Mutating a minibinder against a Nocardioides response regulator

The target is a response regulator transcription factor from Nocardioides, possibly a single domain of it. A 90-residue minibinder meets a mostly helical site on it, using its own second and third helices.

Target sequence: MDRVRRALVPAAAGGAPAVALVEPLTDRERDVLRLLPSRLTLREIASELFVSQNTLKFHLRVIYRKLGVNGRAEAVETARQLRLLGRG

Starting binder: SKNLFLREFREKFDQFVELAKEPENKIKREMAVAVAGQMYGMIENYAEENGLSERRMNQILDDVLEMYLDYMRGMKAEDAWEKFKSRFLQ

Co-folded model of the target and the binder:
């Protein structure tokens, strides 16, 4: 029963996609997501967040799975559409 | 060998599970993700040492992610592990 239910992310007015997340992003996953639109490399993002690169890679795979995307560019676009990056 | 790798990998998964039992504890949650990162490193090393294609390595990394999500969604740790192990041995 619970595995067929998806956690809903509020669809922002203005055409956010109706993709439902299985689970919400944690605070830490949102911290990572906020840095992805930047020019920072993954090494620089890991340094900013005080985690190893392998830890960051794992965060990214969780984020990409929760967003239903396959990489950084798609993650940024989907996060923007779902209004996960704050203003924008 | 696959057997030695799986024993060491299972030990890391057990460390992850122990830390993840307290999801409200932010420190332990971050430590659990750090252990998951170590598990990713172990997969990358295994793939390099055994000449696995990038495609096969990424499939295994996806299976590790699925094991993590299965556990966090309430699957018993042993069941999540056996599912991963079955796919790894294919």
């Amino acid at each position: 029963m619970d595995r067929v239910r998806r956690a809903l992310v509020p669809a922002a007015a203005g055409g956010a996609p109706a993709v439902a997340l299985v689970e919400p992003l944690t605070d830490r996953e949102r911290d990572v997501l906020r840095l992805l639109p930047s020019r920072l490399t993954l090494r620089e993002i890991a340094s900013e967040l005080f985690v190893s690169q392998n830890t960051l890679k794992f965060h990214l795979r969780v984020i990409y799975r929760k967003l239903g995307v396959n990489g950084r560019a798609e993650a940024v676009e989907t996060a923007r559409q779902l209004r996960l990056l704050g203003r924008g | 060998s696959k057997n030695l790798f799986l024993r060491e990998f299972r030990e890391k998964f057990d460390q992850f599970v122990e830390l993840a039992k307290e999801p409200e504890n932010k420190i332990k949650r971050e430590m659990a993700v750090a252990v998951a990162g170590q598990m990713y490193g172990m997969i990358e090393n295994y793939a390099e040492e055994n000449g696995l294609s990038e495609r096969r390595m990424n499939q295994i990394l996806d299976d590790v992610l699925e094991m993590y999500l299965d556990y966090m969604r309430g699957m018993k740790a042993e069941d999540a592990w056996e599912k991963f192990k079955s796919r790894f041995l294919q």

The site includes the target's hydrophobic F58 and V62, polar N54, T55 and H59, basic R28, K57, R61, R65 and K66, and acidic E29 and E23, the last in a loop. All structures and outcomes here are computed, with each mutant judged at its predicted interface rather than measured.

What does R73->E, in binder helix 3, do? Prediction: The modelled interface deteriorates sharply. R73 only grazes target E23, yet the mutant has no reliable bound position. Repulsion between the two glutamates is a possible cause.

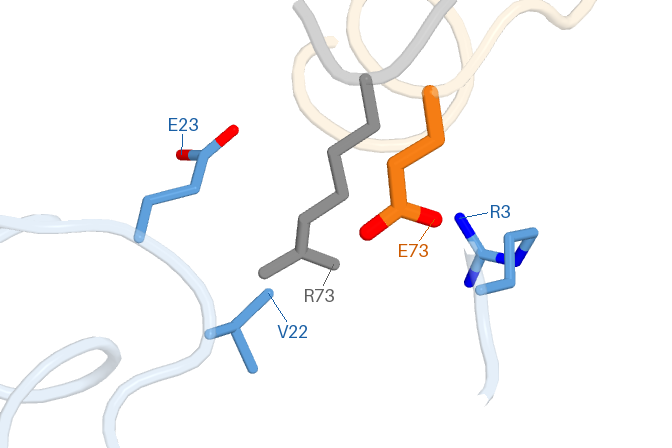
R73->E overlaid on the earlier pose near target R3, V22 and E23, with the old side chain gray, the new one orange and target residues blue. Throughout, dashed lines are the polar contacts of just the one model drawn; the discussion ignores those that don't recur across predictions.

How does A34->S, in helix 2, fare? Prediction: The modelled interface is essentially unchanged. Alanine and serine both just brush target T55, so the added hydroxyl seems to contribute little. A34 stays.

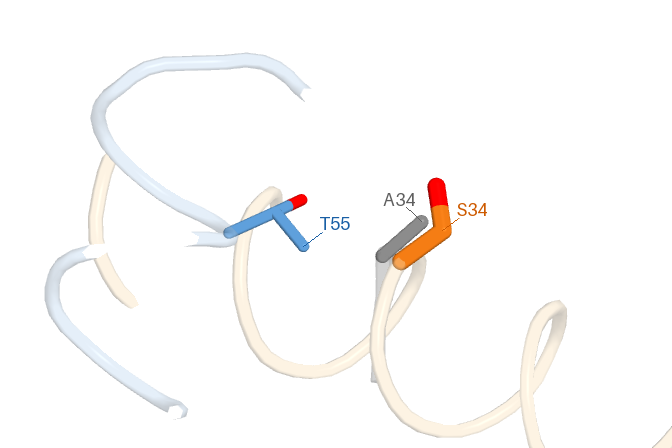
A34->S beside target T55.

What follows from G37->W, also in helix 2? Prediction: It is expected to weaken binding greatly. G37 lightly touches target N54, T55 and F58, and with tryptophan the binder cannot be placed with confidence. The large ring probably lacks room.

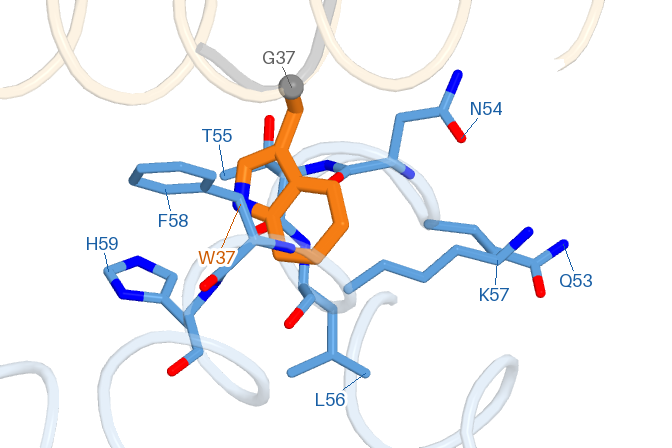
G37->W overlaid on the earlier pose, with target N54, T55 and F58.

What happens with R73->M? Prediction: The modelled interface becomes far worse. Methionine keeps much of arginine's length but loses the charge near target E23, and no dependable pose emerges. Repulsion alone therefore seems not to explain this position.

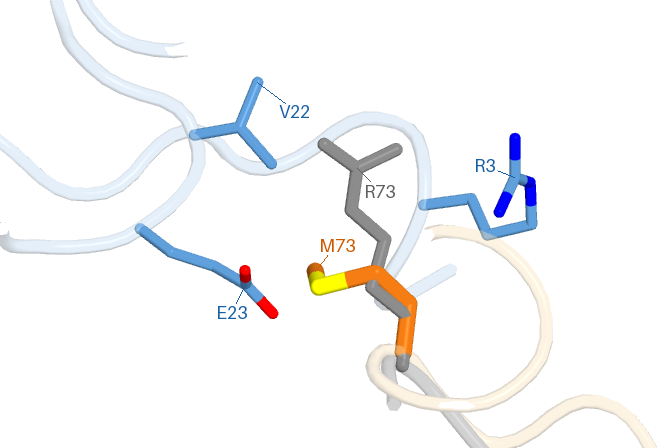
R73->M overlaid on the earlier pose, with target R3, V22 and E23.

And R73->A? Prediction: This too is predicted to weaken binding severely. Alanine has neither the charge nor the reach for target E23, and the binder's placement is again uncertain.

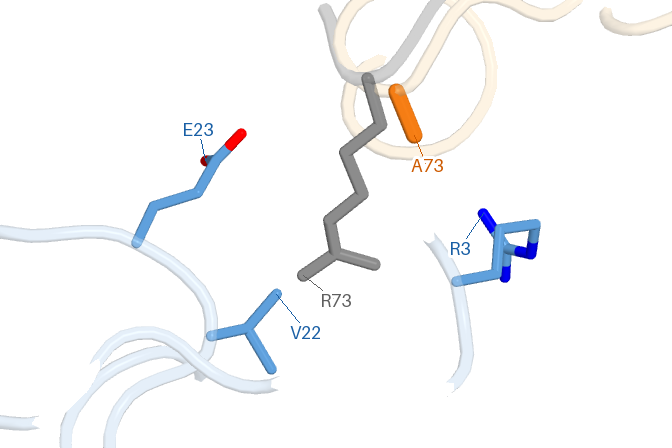
R73->A overlaid on the earlier pose near target R3, V22 and E23.

What is the effect of G37->S? Prediction: The modelled interface deteriorates badly. Glycine's light contacts with target N54, T55 and F58 give way to an unreliable pose, suggesting that even a small side chain crowds this spot.

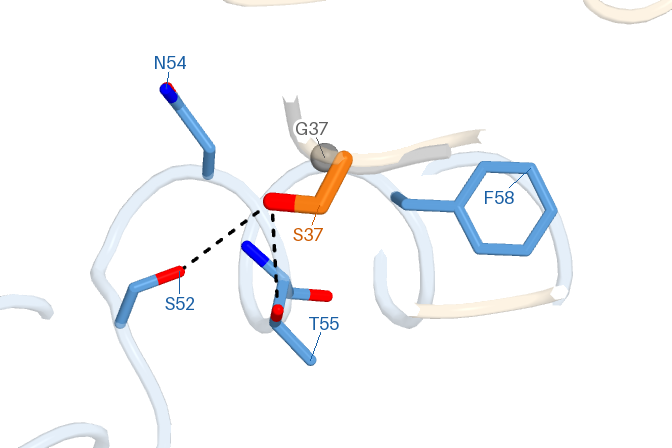
G37->S with target S52, N54, T55 and F58.

How does Y40->V, in helix 2, compare? Prediction: Much weaker binding is expected. Y40 lies against target K57, F58 and R61, whereas valine yields no trustworthy complex. It is probably too short to replace a ring that spans an aromatic neighbor and two long basic side chains.

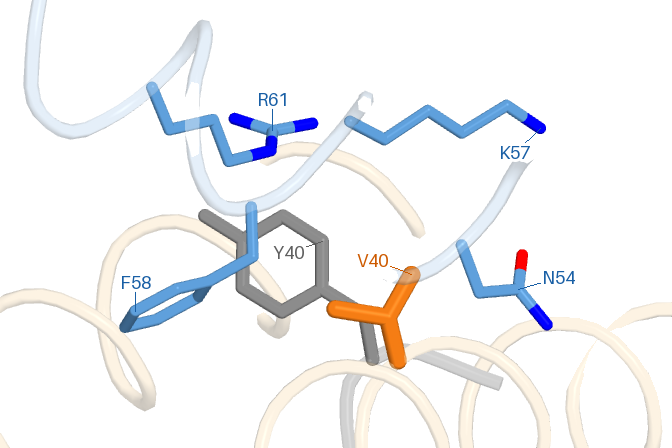
Y40->V with target N54, K57, F58 and R61.

What about G37->L? Prediction: The modelled interface deteriorates heavily. Where glycine skims target N54, T55 and F58, leucine leaves the pose unresolved. Its bulk apparently outweighs any hydrophobic benefit.

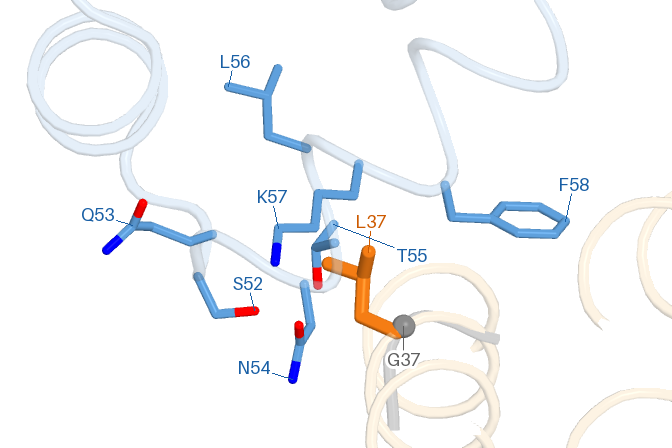
G37->L overlaid on the earlier pose, with target N54, T55 and F58.

What does L65->V, in helix 3, change? Prediction: The modelled interface improves greatly, and this mutant replaces the starting binder as the running best. Leucine contacts target F58, R61, V62 and R65, and valine keeps all but R65. Binder N58 gains a backbone hydrogen bond to target R61, while binder Y40 stops packing against that arginine. The smaller hydrophobic side chain may let helix 3 settle more comfortably.

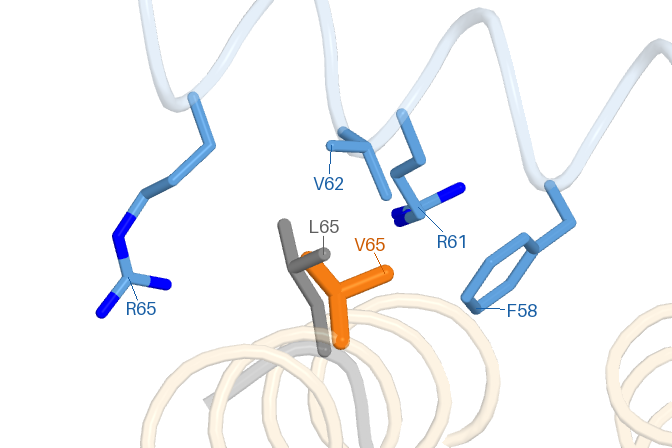
L65->V with target F58, R61, V62 and R65.

With binder V65 carried forward, how does L69->Y in helix 3 fare? Prediction: It is predicted to weaken binding substantially. Leucine rests on target R65, whereas tyrosine lies against target V62 and K66 and hydrogen-bonds to K66. Binder Y40 regains its packing on target R61, but binder Y68 loses target V62. The new contacts apparently fail to repay those displaced.

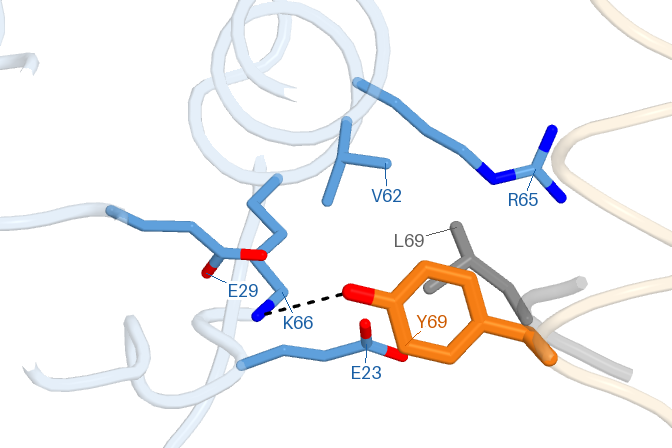
L69->Y with target V62, R65 and K66.

What does G37->L do alongside binder V65? Prediction: Once more the modelled interface deteriorates sharply. Glycine now grazes target N54 and T55, and leucine again prevents a reliable placement, so space here seems to remain tight.

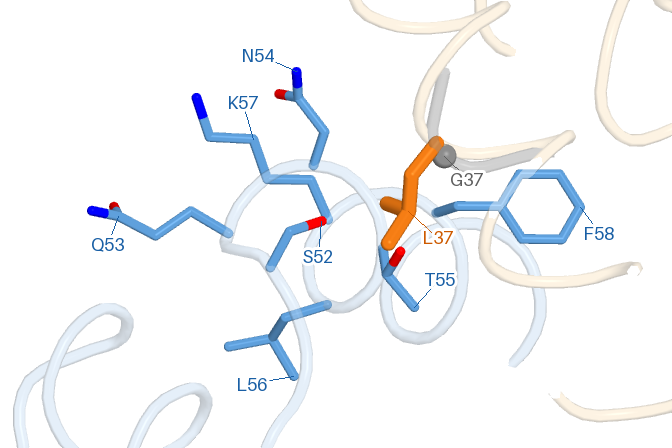
G37->L overlaid on the earlier pose near target N54, T55 and F58.

What comes of E30->V, in helix 2? Prediction: Computed binding weakens greatly. In the running best, E30 forms a salt bridge with target R28. Valine cannot supply that charge pairing, which may be why no convincing pose is found.

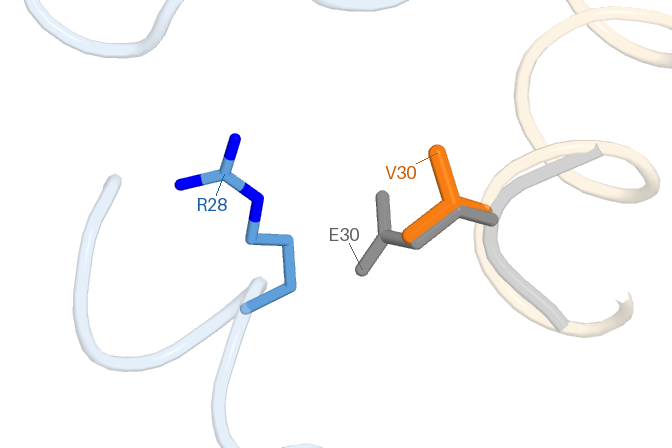
E30->V overlaid on the earlier pose beside target R28.

How does R73->Y turn out? Prediction: The modelled interface deteriorates severely. R73 now forms a salt bridge with target E23 and leans on target V4, though it also sits near the like charge of target R6. Tyrosine leaves the complex uncertain. Every replacement tried here removes the positive charge, which points to the E23 pairing as important.

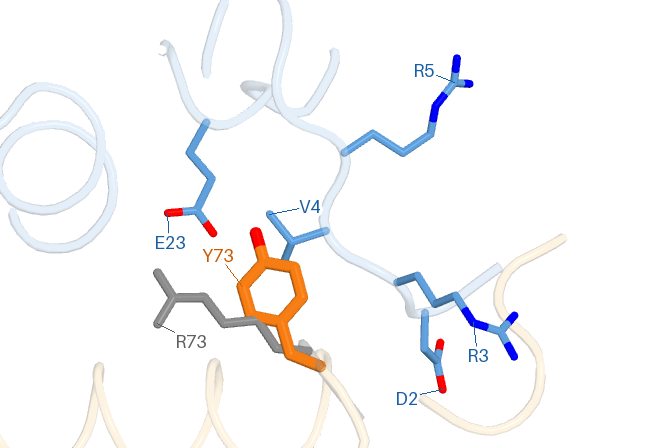
R73->Y overlaid on the earlier pose, with target V4 and E23.

What happens with M72->D, next door in helix 3? Prediction: It is expected to weaken binding by a wide margin. Methionine makes only glancing contact with target D2, and the mutant has no dependable pose. Aspartate might repel D2 or destabilize the binder's helix, but so slight a contact cannot settle the cause.

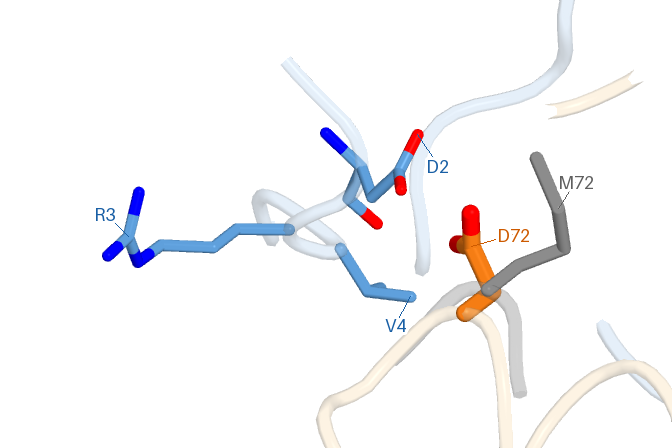
M72->D overlaid on the earlier pose, with target D2, R3 and V4.

What is the effect of L69->A? Prediction: The modelled interface becomes much worse. Leucine's packing against target R65 dwindles to a light touch. Binder E66 loses its salt bridge to that arginine, and binder R73 brings a like charge close to it. Target R61 also loses a hydrogen bond from binder Y40 and the backbone one from binder N58. Leucine may hold target R65 in a useful position, a job neither alanine nor tyrosine appears to do.

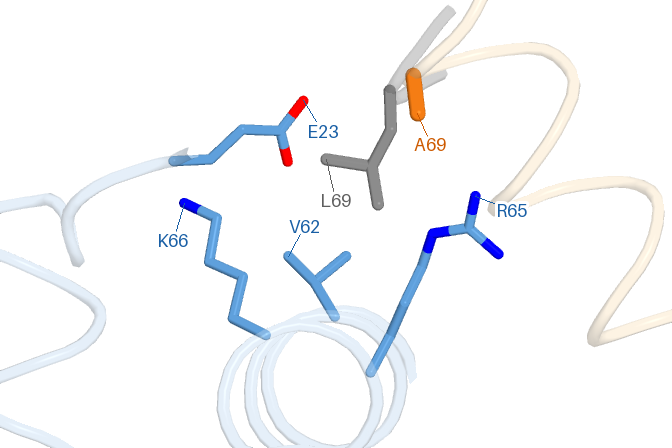
L69->A with target E23, V62, R65 and K66.

What does R55->E, in helix 3, do? Prediction: It is predicted to strengthen binding, and joins V65 in the running best. Neither residue touches the target consistently, so contacts do not explain the gain. A more negative binder may suit this largely basic site at longer range.

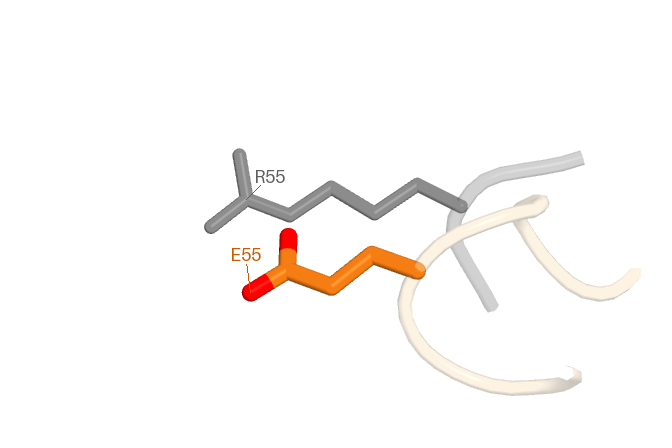
R55->E, with no target residue near enough to draw.

With binder E55 and V65 in place, how does A36->L in helix 2 compare? Prediction: The modelled interface holds about level. Both side chains rest on target F58, and binder Y40 adds packing against target N54. Extra hydrophobic bulk seems tolerated without clear benefit, and A36 stays.

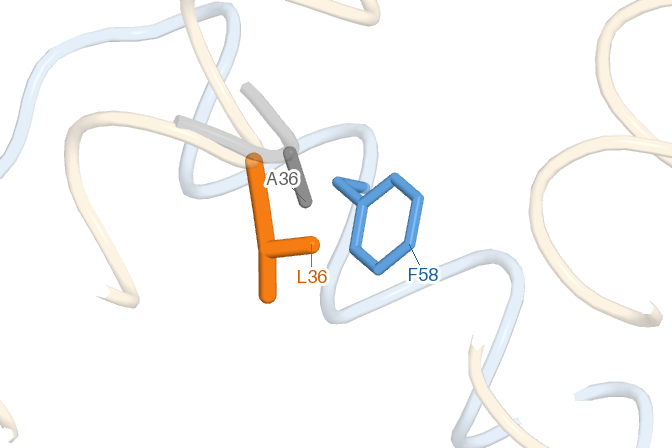
A36->L beside target F58.

What about R10->K, in helix 1? Prediction: Expected binding is about the same. The swap preserves charge, and neither side chain has a lasting contact with the target. R10 is retained.

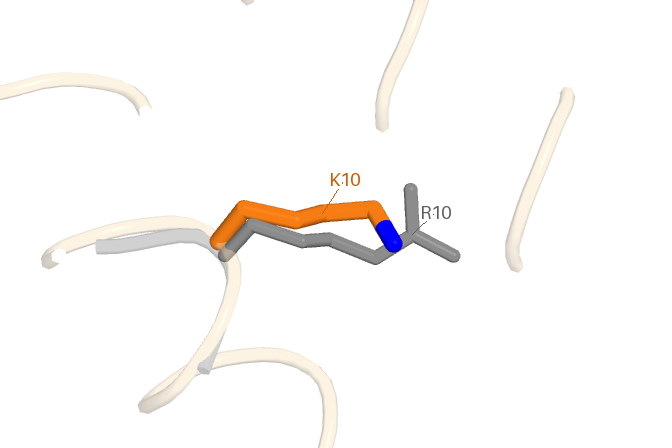
R10->K, with no target residue close enough to show.

What follows from V33->G, in helix 2? Prediction: The modelled interface neither improves nor deteriorates appreciably. Valine's packing against target H59 gives way to a backbone hydrogen bond to target T55. Binder E30 recovers a salt bridge to target R28, and binder Y40 gains contact with target N54. These gains may offset the loss, and V33 stays.

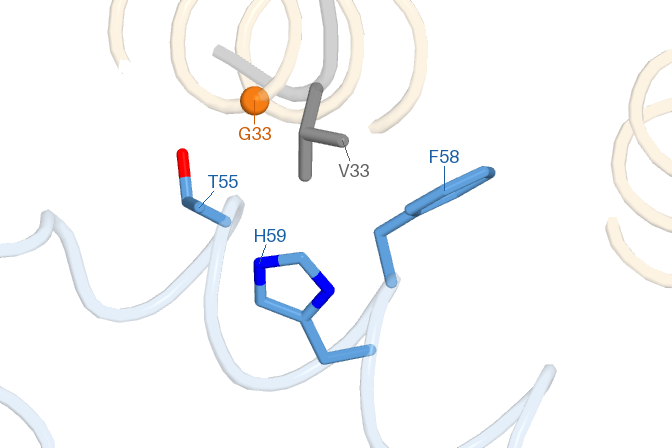
V33->G with target T55, F58 and H59.

The overall best design is R55->E/L65->V, whose interface is confidently predicted and far better than that of the starting binder.

Final binder: SKNLFLREFREKFDQFVELAKEPENKIKREMAVAVAGQMYGMIENYAEENGLSEERMNQILDDVVEMYLDYMRGMKAEDAWEKFKSRFLQ

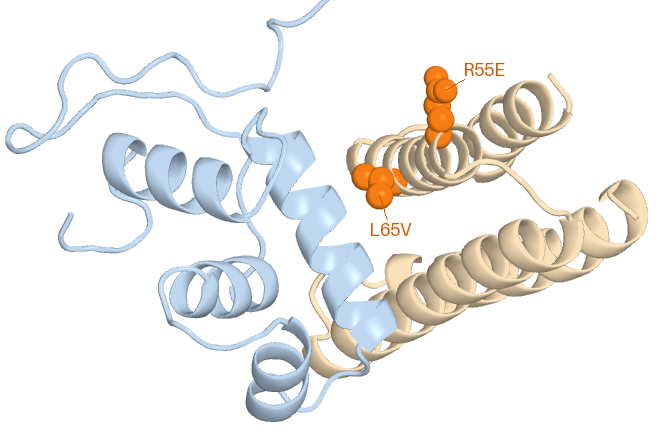
The whole final complex, with the target pale blue, the binder pale orange and the mutated binder side chains E55 and V65 as orange spheres.

The predictions favor a binder that covers target F58 and V62 with well-fitted hydrophobic and aromatic side chains: valine over leucine at binder position 65, with Y40 and Y68 alongside and L69 resting on target R65. Around this core, binder E44, D62 and E66 pair with target K57, R61 and R65 respectively, and binder N58 and L61 also engage target R61. These five positions, like Y68, were not mutated, so their roles rest on modelled contacts alone.

The predictions also favor arginine at binder position 73, facing target E23, glutamate at 30 and 55, and glycine at 37, while positions 10, 33, 34 and 36 tolerate the changes tried. They argue against adding a side chain at binder position 37, shortening Y40 to valine, exchanging L69 for alanine or tyrosine, placing aspartate at 72, or removing the charge from E30 or R73.